# Binding the strand edge of elongation factor 1-beta

The binder covered an exposed strand of elongation factor 1-beta from a Heimdallarchaeota archaeon, together with the hydrophobic sheet face beside it and the largely acidic residues around its rim.

Target sequence: MSNVLSILKVIPTSPEANREELLAKAKGELSEGLEIEILKYEEEPLFFGLVAMKLFVKTVDSDEGSEVLQTFEQRLIDVEEIDNCEVELQTIIDY

Starting minibinder, 86 residues: SNAYRDRRLPVREDGEMEAVRTRPSEEMAEEFARLARERATEPVEIEVRPASEFGEEAGPHFIIFFGGDEAVQRAIDAAVEALLNR

The two are predicted to dock like this:
């Protein structure tokens, strides 16, 4: 079955945001009930001490998987400490 | 079909193409293409072009693969694996 890799670029509202806690939230309550796997986490320094959080996520290559990803993105954007969430790269993978 | 697959770029008649459709910076698109070229074990051709060349909104780039469906998918899988393991 085909899957989709998405790289989500998540920008916190401030350099003071606790990215470790945000990552834990993404892996826990924000992914609850969703068929989504976080494969990798990277950080990308921006300006003024702000650091982007890059989440490599896997969802099923299907309409249901697309809805799961949209839900996850919306949950991320709804976190007070998160300013923005964009898909930086998205491709079909065969594993 | 599904929403992910319905947004592919048209392929040229003489080859098959998978576009990595997102809003990557030129840097991300070139890096993904570089990893795919480096890791490909079968004949594939890979180009990075701005989406504006295809009538899309400005900003994002497309990564265009030419080759057989399975060869292209293996190159993509290898590039993803490289990204995950760097």
């Amino acid at each position: 079955m085909s899957n989709v890799l998405s790289i989500l670029k998540v920008i916190p509202t401030s350099p003071e945001a606790n990215r470790e806690e945000l990552l834990a939230k993404a892996k826990g309550e924000l992914s609850e009930g969703l068929e989504i796997e976080i494969l990798k986490y990277e950080e990308e320094p921006l300006f003024f001490g702000l650091v982007a959080m890059k989440l490599f996520v896997k969802t099923v290559d299907s309409d249901e998987g697309s809805e799961v990803l949209q839900t996850f993105e919306q949950r991320l954007i709804d976190v007070e400490e998160i300013d923005n969430c964009e898909v930086e790269l998205q491709t079909i993978i065969d594993y | 079909s599904n929403a992910y697959r319905d947004r592919r770029l048209p392929v040229r008649e003489d080859g098959e193409m998978e576009a990595v459709r997102t809003r990557p910076s030129e840097e991300m698109a070139e890096e993904f293409a570089r990893l795919a070229r480096e890791r490909a074990t079968e004949p594939v051709e890979i180009e990075v072009r701005p989406a504006s060349e295809f009538g899309e909104e400005a900003g994002p780039h497309f990564i265009i693969f030419f080759g057989g469906d399975e060869a292209v998918q293996r190159a993509i899988d290898a590039a993803v694996e490289a990204l995950l393991n760097r």

The binder's first strand lay along target residues Glu88 to Thr91, its second helix ran from the target's tail toward Lys40, and its N-terminal loop met target Asp61. Every structure here, and every gain, loss or neutral effect, was computed rather than measured. Each variant was built from, and compared with, the best design so far, called the parent.

## The strand edge and the target's tail

A change was made to the binder: threonine in place of Ser25. The predicted outcome for binding was an improvement, and this variant became the parent. Serine had made no steady contact, whereas threonine rested against target Glu88 and formed a backbone-to-backbone hydrogen bond with it. Binder Arg21 also gained backbone bonds to target Thr91 and Ile92, although the second helix lost its backbone bonds to target Tyr95. Threonine's branched side chain favors an extended backbone, which may have helped the strands pair.

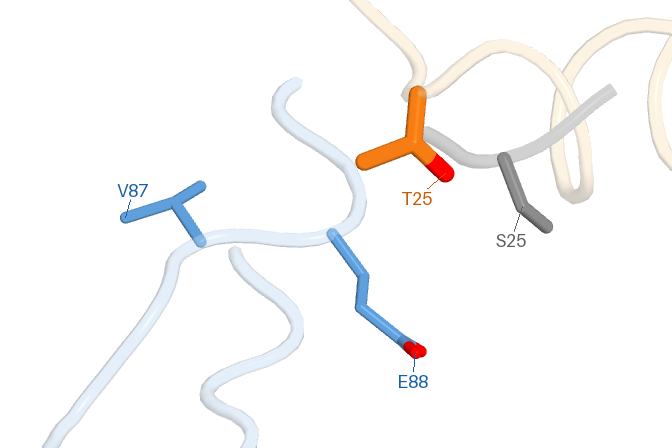
Threonine (orange) in place of Ser25 (gray), beside target Val87 and Glu88 (blue). In every panel, a dashed line is a polar contact in that particular model; some don't hold up in repeat predictions, and the text doesn't count them.

Against this parent, a variant with valine in place of Arg21 was predicted to bind worse and was dropped. Arginine's backbone bonds to target Thr91 and Ile92 disappeared, and valine only grazed Leu89 and Gln90. Binder Arg23 also lost its backbone pairing with target Gln90. Valine usually suits strands, yet here the pairing appeared to loosen.

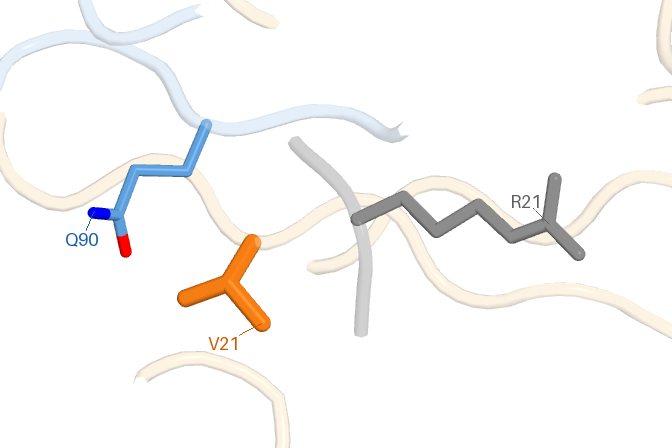
Valine in place of Arg21 near target Gln90, with the parent laid onto the new pose.

In the computational screen, alanine in place of Pro24 with asparagine in place of Asp77 was predicted to strengthen binding, and both were kept. Alanine settled against target Leu89, which proline had only brushed. Asparagine hydrogen-bonded to target Asp94 and stayed against Tyr95, without aspartate's negative charge. Relief of repulsion and removal of a proline from a strand were both plausible causes, but neither was tested alone.

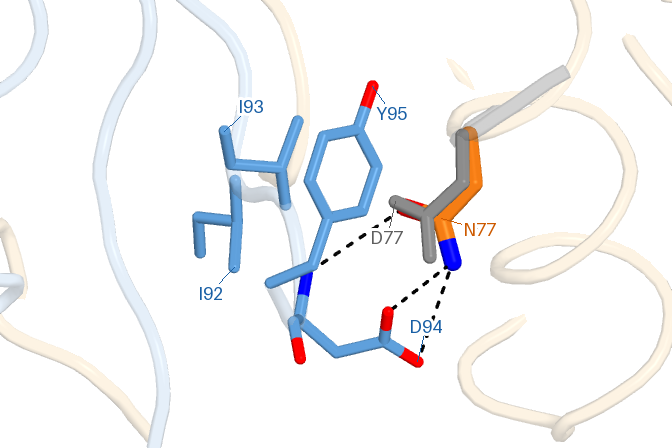
Asparagine in place of Asp77, with target Ile92, Ile93, Asp94 and Tyr95.

## An outer loop and the end of the second helix

The next entry, arginine in place of Glu57, showed essentially no predicted change from the parent and was not kept. Neither side chain made steady contact with the target, consistent with this loop tolerating a charge reversal.

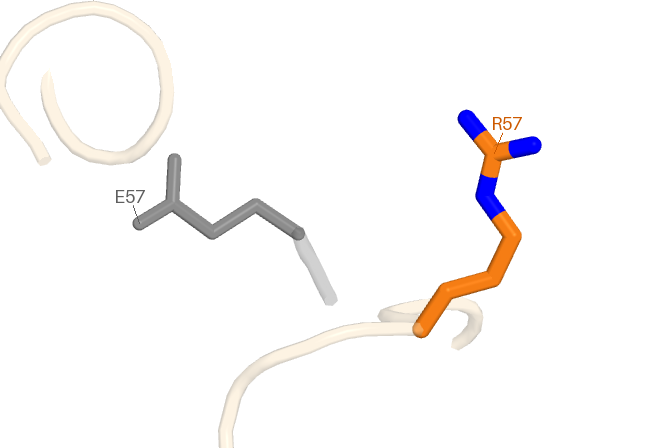
Arginine in place of Glu57, with the parent laid onto the new pose and no target residue close enough to draw.

Three changes were made together: lysine in place of Arg23, aspartate in place of Glu81 and serine in place of Arg86. Predicted binding was about the same, so the parent stayed. Lysine preserved the backbone pairing with target Gln90, and aspartate gained a hydrogen bond to target Tyr95. Serine added a hydrogen bond to target Lys40 and removed a positive charge near Lys40 and Lys54, but gave up the salt bridge to target Glu42. These effects may have cancelled.

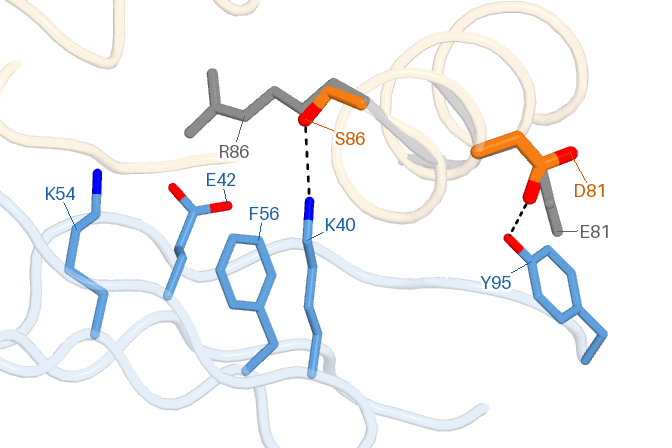
Serine in place of Arg86 and aspartate in place of Glu81, with target Lys40, Glu42, Lys54, Phe56 and Tyr95.

## The sheet face and its borders

Relative to the parent, glutamine in place of Leu83 gave weaker modelled binding and was discarded. Both residues made the same backbone hydrogen bond to target Lys40, so the contacts did not explain the decline.

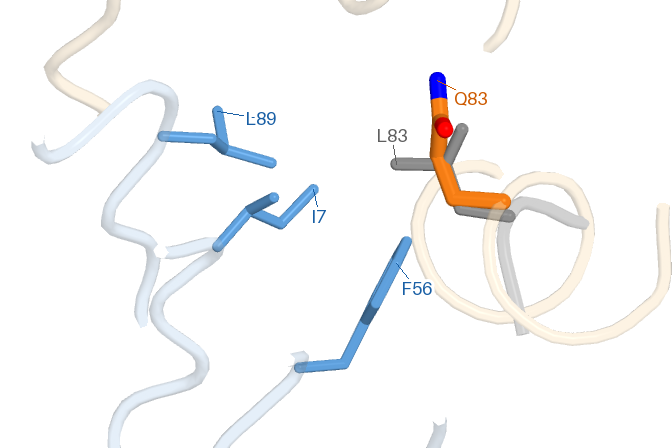
Glutamine in place of Leu83, near target Ile7, Phe56 and Leu89.

In the screen, asparagine in place of Thr22 was predicted to weaken binding and was dropped. Like threonine, it touched and hydrogen-bonded to target Thr91. The contacts offered no clear cause, though asparagine's lower preference for strands may have mattered.

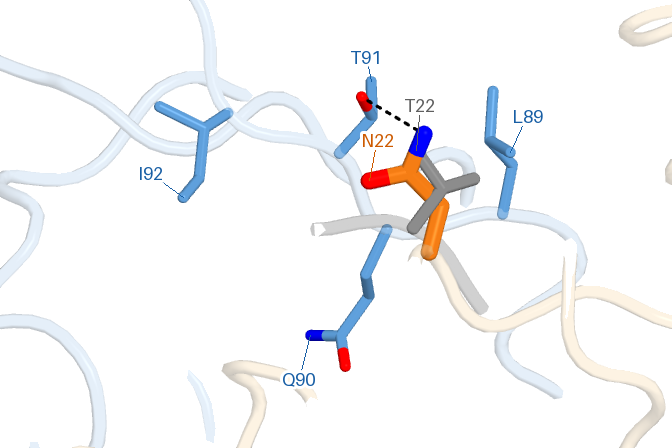
Asparagine in place of Thr22, along target Leu89 to Ile92.

The entry with phenylalanine in place of Val80 was a predicted regression and was not kept. Valine had fitted against target Leu5 and Ile93. The ring retained those partners and reached Leu39 and Tyr95, but binder Phe32 lost contact with target Thr91. Extra bulk may have disturbed the fit nearby.

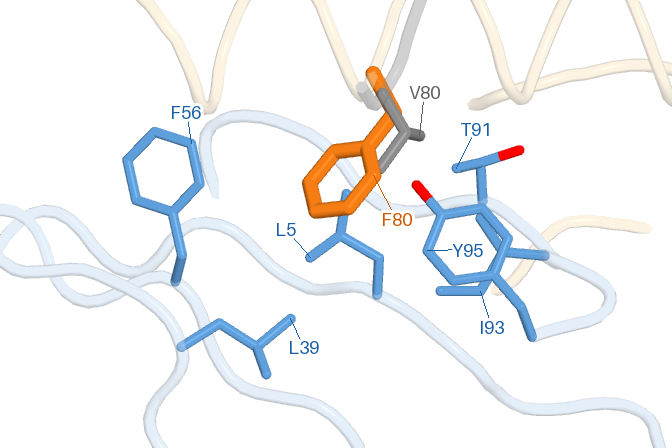
Phenylalanine in place of Val80, among target Leu5, Leu39, Phe56, Thr91, Ile93 and Tyr95.

Another change was made: tryptophan in place of Leu83. The predicted outcome was a decline, and leucine stayed. Tryptophan kept the backbone bond to target Lys40 and added packing against Ile7, Phe56 and Leu89. Meanwhile, binder Phe32 parted from target Thr91, and binder Tyr4 from target Val4. Again, a large ring seemed to gain local contacts at a cost elsewhere.

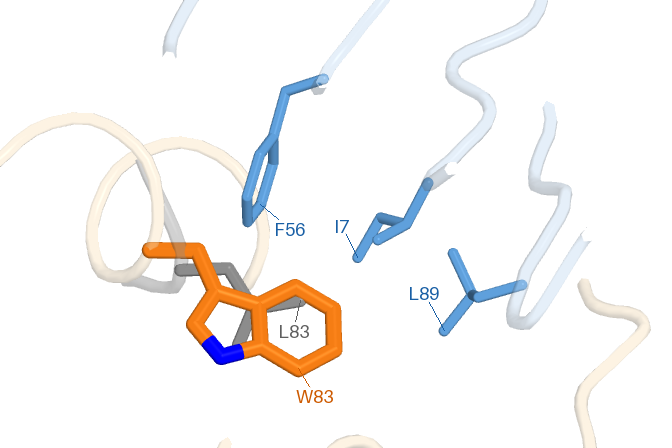
Tryptophan in place of Leu83, with target Ile7, Phe56 and Leu89.

## The charged rim and the paired strand

Against the parent, a variant with arginine in place of Ser1, leucine in place of Ala24 and glutamate in place of Asn77 was predicted to bind far worse and was rejected. Arginine only skimmed target Gln70, and leucine lost alanine's contact with target Leu89. Glutamate exchanged the hydrogen bond to target Asp94 for a close approach of like charges. Repulsion and poorer strand packing could both have contributed.

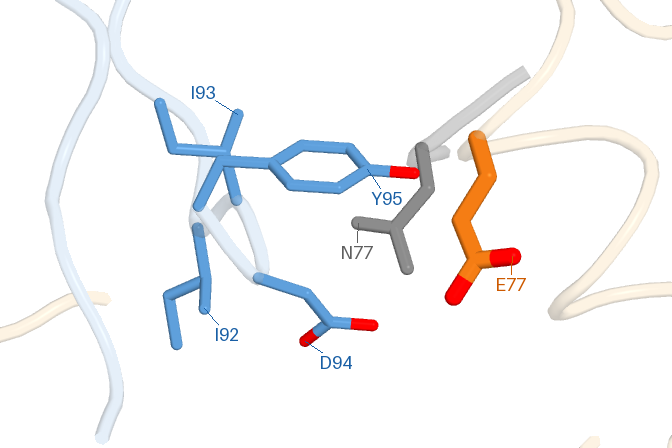
Glutamate in place of Asn77, beside target Ile92 to Tyr95.

In the screen, leucine in place of Arg21 with phenylalanine in place of Arg86 was predicted to weaken binding, and neither was kept. Neither new residue made steady contact. Position 21 lost its backbone bonds to target Thr91 and Ile92, and position 86 lost its bond to target Lys40 and salt bridge to Glu42. Their separate costs remained unknown.

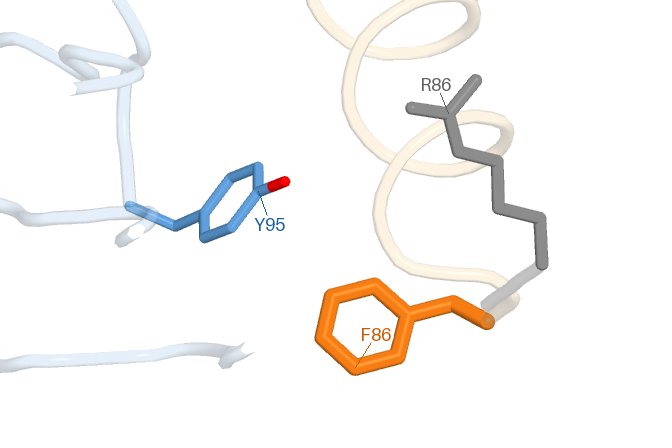
Phenylalanine in place of Arg86 near target Tyr95, with the parent laid onto the new pose.

The entry combining serine in place of Ala3, glutamate in place of Asn77 and lysine in place of Leu83 was a large predicted regression and was dropped. Serine scarcely reached target Ser62 and Asp63, lysine retained the backbone bond to target Lys40, and binder Arg86 lost its salt bridge. Glutamate again sat close to target Asp94. Its presence in two large declines suggested charge repulsion without isolating it.

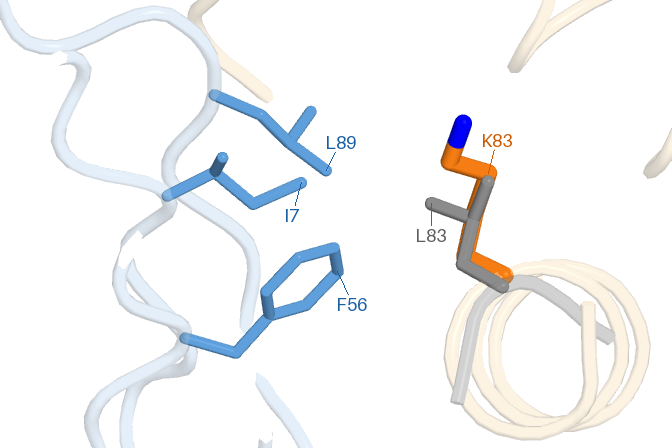
Lysine in place of Leu83, near target Ile7, Phe56 and Leu89.

Two changes were made: histidine in place of Thr22 and tryptophan in place of Arg86. The predicted outcome was a large decline, and the parent stood. Histidine preserved threonine's contacts with target Thr91, whereas tryptophan lost arginine's links to target Lys40 and Glu42. The visible loss was at position 86, but the earlier asparagine variant showed that position 22 could matter even with its contacts intact.

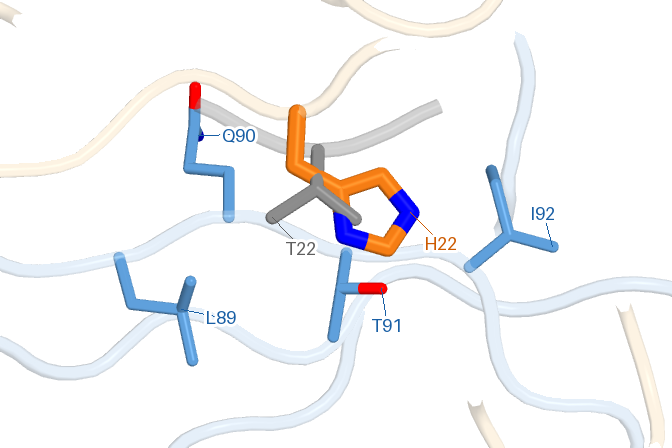
Histidine in place of Thr22, along target Leu89 to Ile92.

## The margins of the interface and the N-terminal loop

Compared with the parent, a variant with aspartate in place of Glu13, phenylalanine in place of Ile64 and threonine in place of Asn85 was predicted to bind better, and all three were carried forward. Positions 13 and 64 had no steady target contact before or after, and position 85 only grazed target Lys40 in both. The contacts left the gain unexplained, although an effect on the binder's own fold was possible.

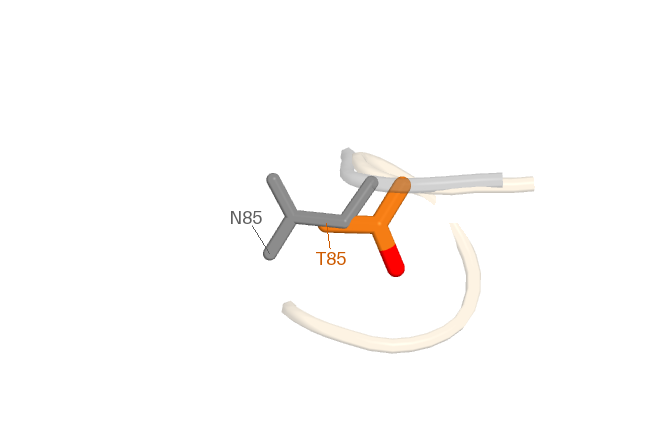
Threonine in place of Asn85, with no target residue close enough to draw.

In the screen, serine in place of Ala3 was predicted to leave binding about the same and was not adopted. Only a glancing contact with target Asp63 disappeared, suggesting that this position contributed little.

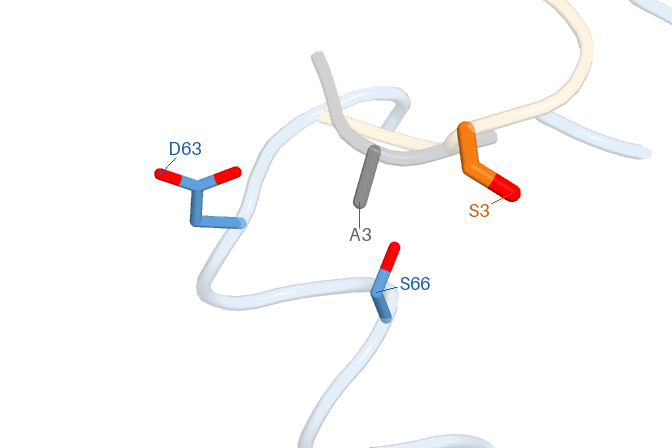
Serine in place of Ala3, near target Asp63 and Ser66.

The entry with lysine in place of Arg21 was a predicted regression and was discarded. In this parent, arginine only brushed target Gln90, Thr91 and Ile92, and lysine made no steady contact. Such faint contacts explained little, but positive charge alone was apparently not enough.

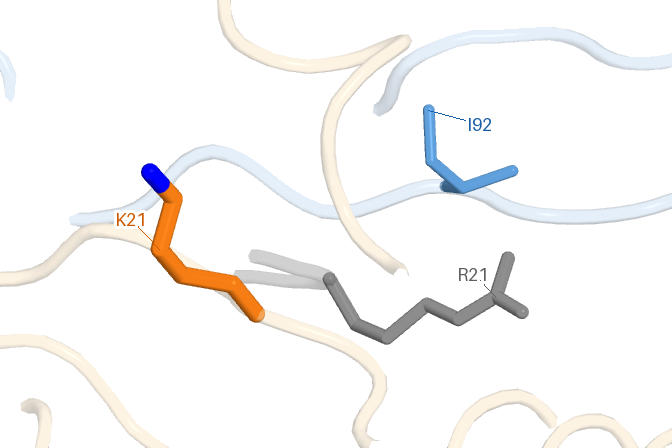
Lysine in place of Arg21, near target Ile92.

A pair of changes was made: arginine in place of Asn2 and threonine in place of Leu84. Predicted binding declined, and neither was kept. Arginine lost asparagine's hydrogen bond to target Asp61 and its packing against Asp61 and Ser62. Threonine maintained leucine's contacts with target Lys40 and Phe56, although binder Arg86 lost its backbone bond to Lys40. Either replacement could have been responsible.

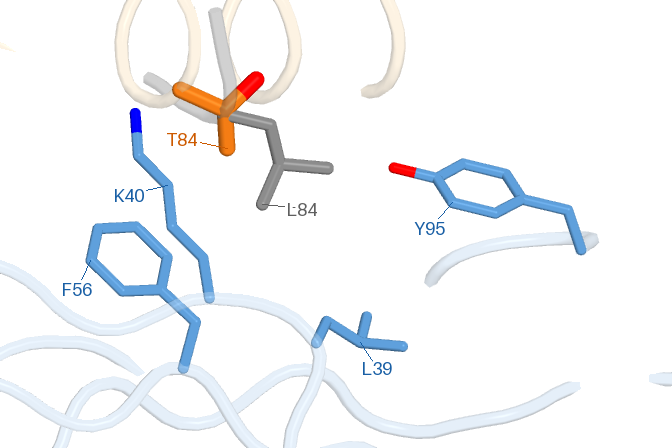
Threonine in place of Leu84, with target Leu39, Lys40, Phe56 and Tyr95.

Against the parent, lysine in place of Asn2 gave weaker computed binding and was dropped. The contacts with target Asp61 and Ser62 gave way to a light touch on Ser66. A positive charge might seem suited to this acidic loop, but a short hydrogen-bonding side chain appeared to fit better.

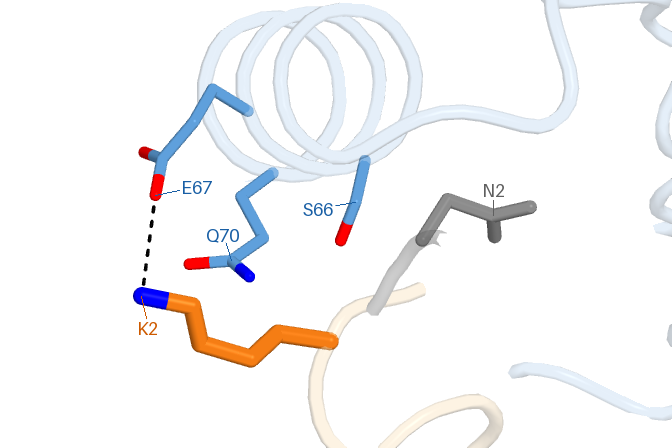
Lysine in place of Asn2 near target Ser66, Glu67 and Gln70, with the parent laid onto the new pose.

In the screen, threonine in place of Gln73 was predicted to leave binding roughly unchanged, and glutamine stayed. The shorter side chain lost the hydrogen bond to the backbone of target Ile92 and hardly reached Asp94, so those contacts seemed dispensable.

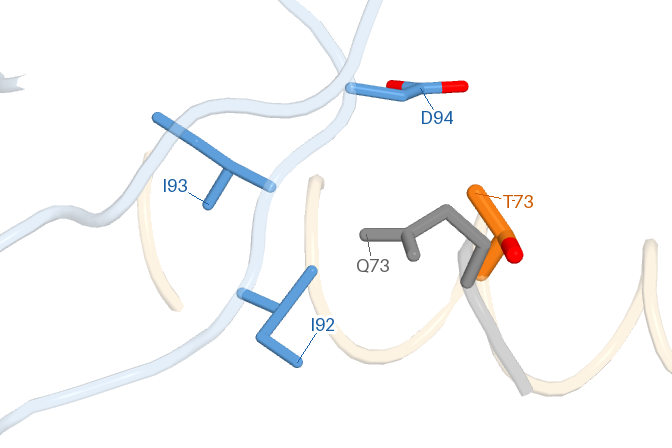
Threonine in place of Gln73, with target Ile92, Ile93 and Asp94.

## The interface as a whole

The best design carried the replacements Asp13, Ala24, Thr25, Phe64, Asn77 and Thr85. It was predicted to bind far better than the start, with a confidently modelled interface.

Final sequence: SNAYRDRRLPVRDDGEMEAVRTRATEEMAEEFARLARERATEPVEIEVRPASEFGEEAGPHFIFFFGGDEAVQRAINAAVEALLTR

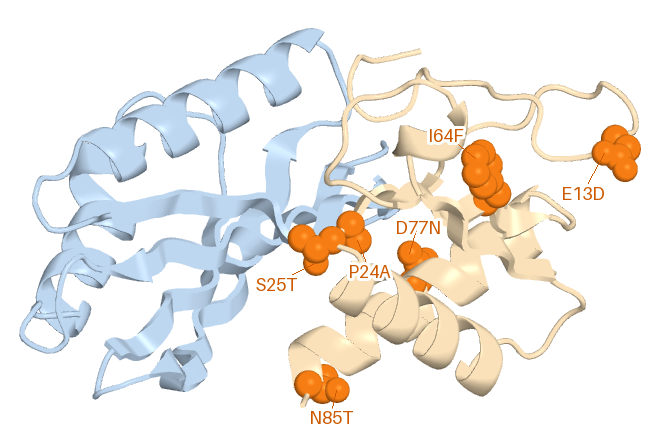
The final complex, with the target pale blue, the binder pale orange and side chains that differ from the start as orange spheres.

The predictions favored a binder that paired its backbone with target Glu88 and Gln90 and covered Leu89 and Thr91, helped by binder Met28 and Phe32. Along that stretch they preferred threonine at 22 and 25, and arginine at 21 over valine or lysine. A small alanine at 24 and a neutral asparagine at 77, facing target Asp94, were favored as a pair. Over the sheet face they preferred moderate aliphatic side chains, Val80 and Leu83, and at target Asp61 the short, polar Asn2.

The predictions argued against aromatic bulk at 80 or 83, polar replacements at 83, and long basic residues at 2. Less directly, through combined variants, they also disfavored acidic residues at 77 and aromatic ones at 86. Overall, they favored intact strand pairing and side chains sized to their sites over added bulk.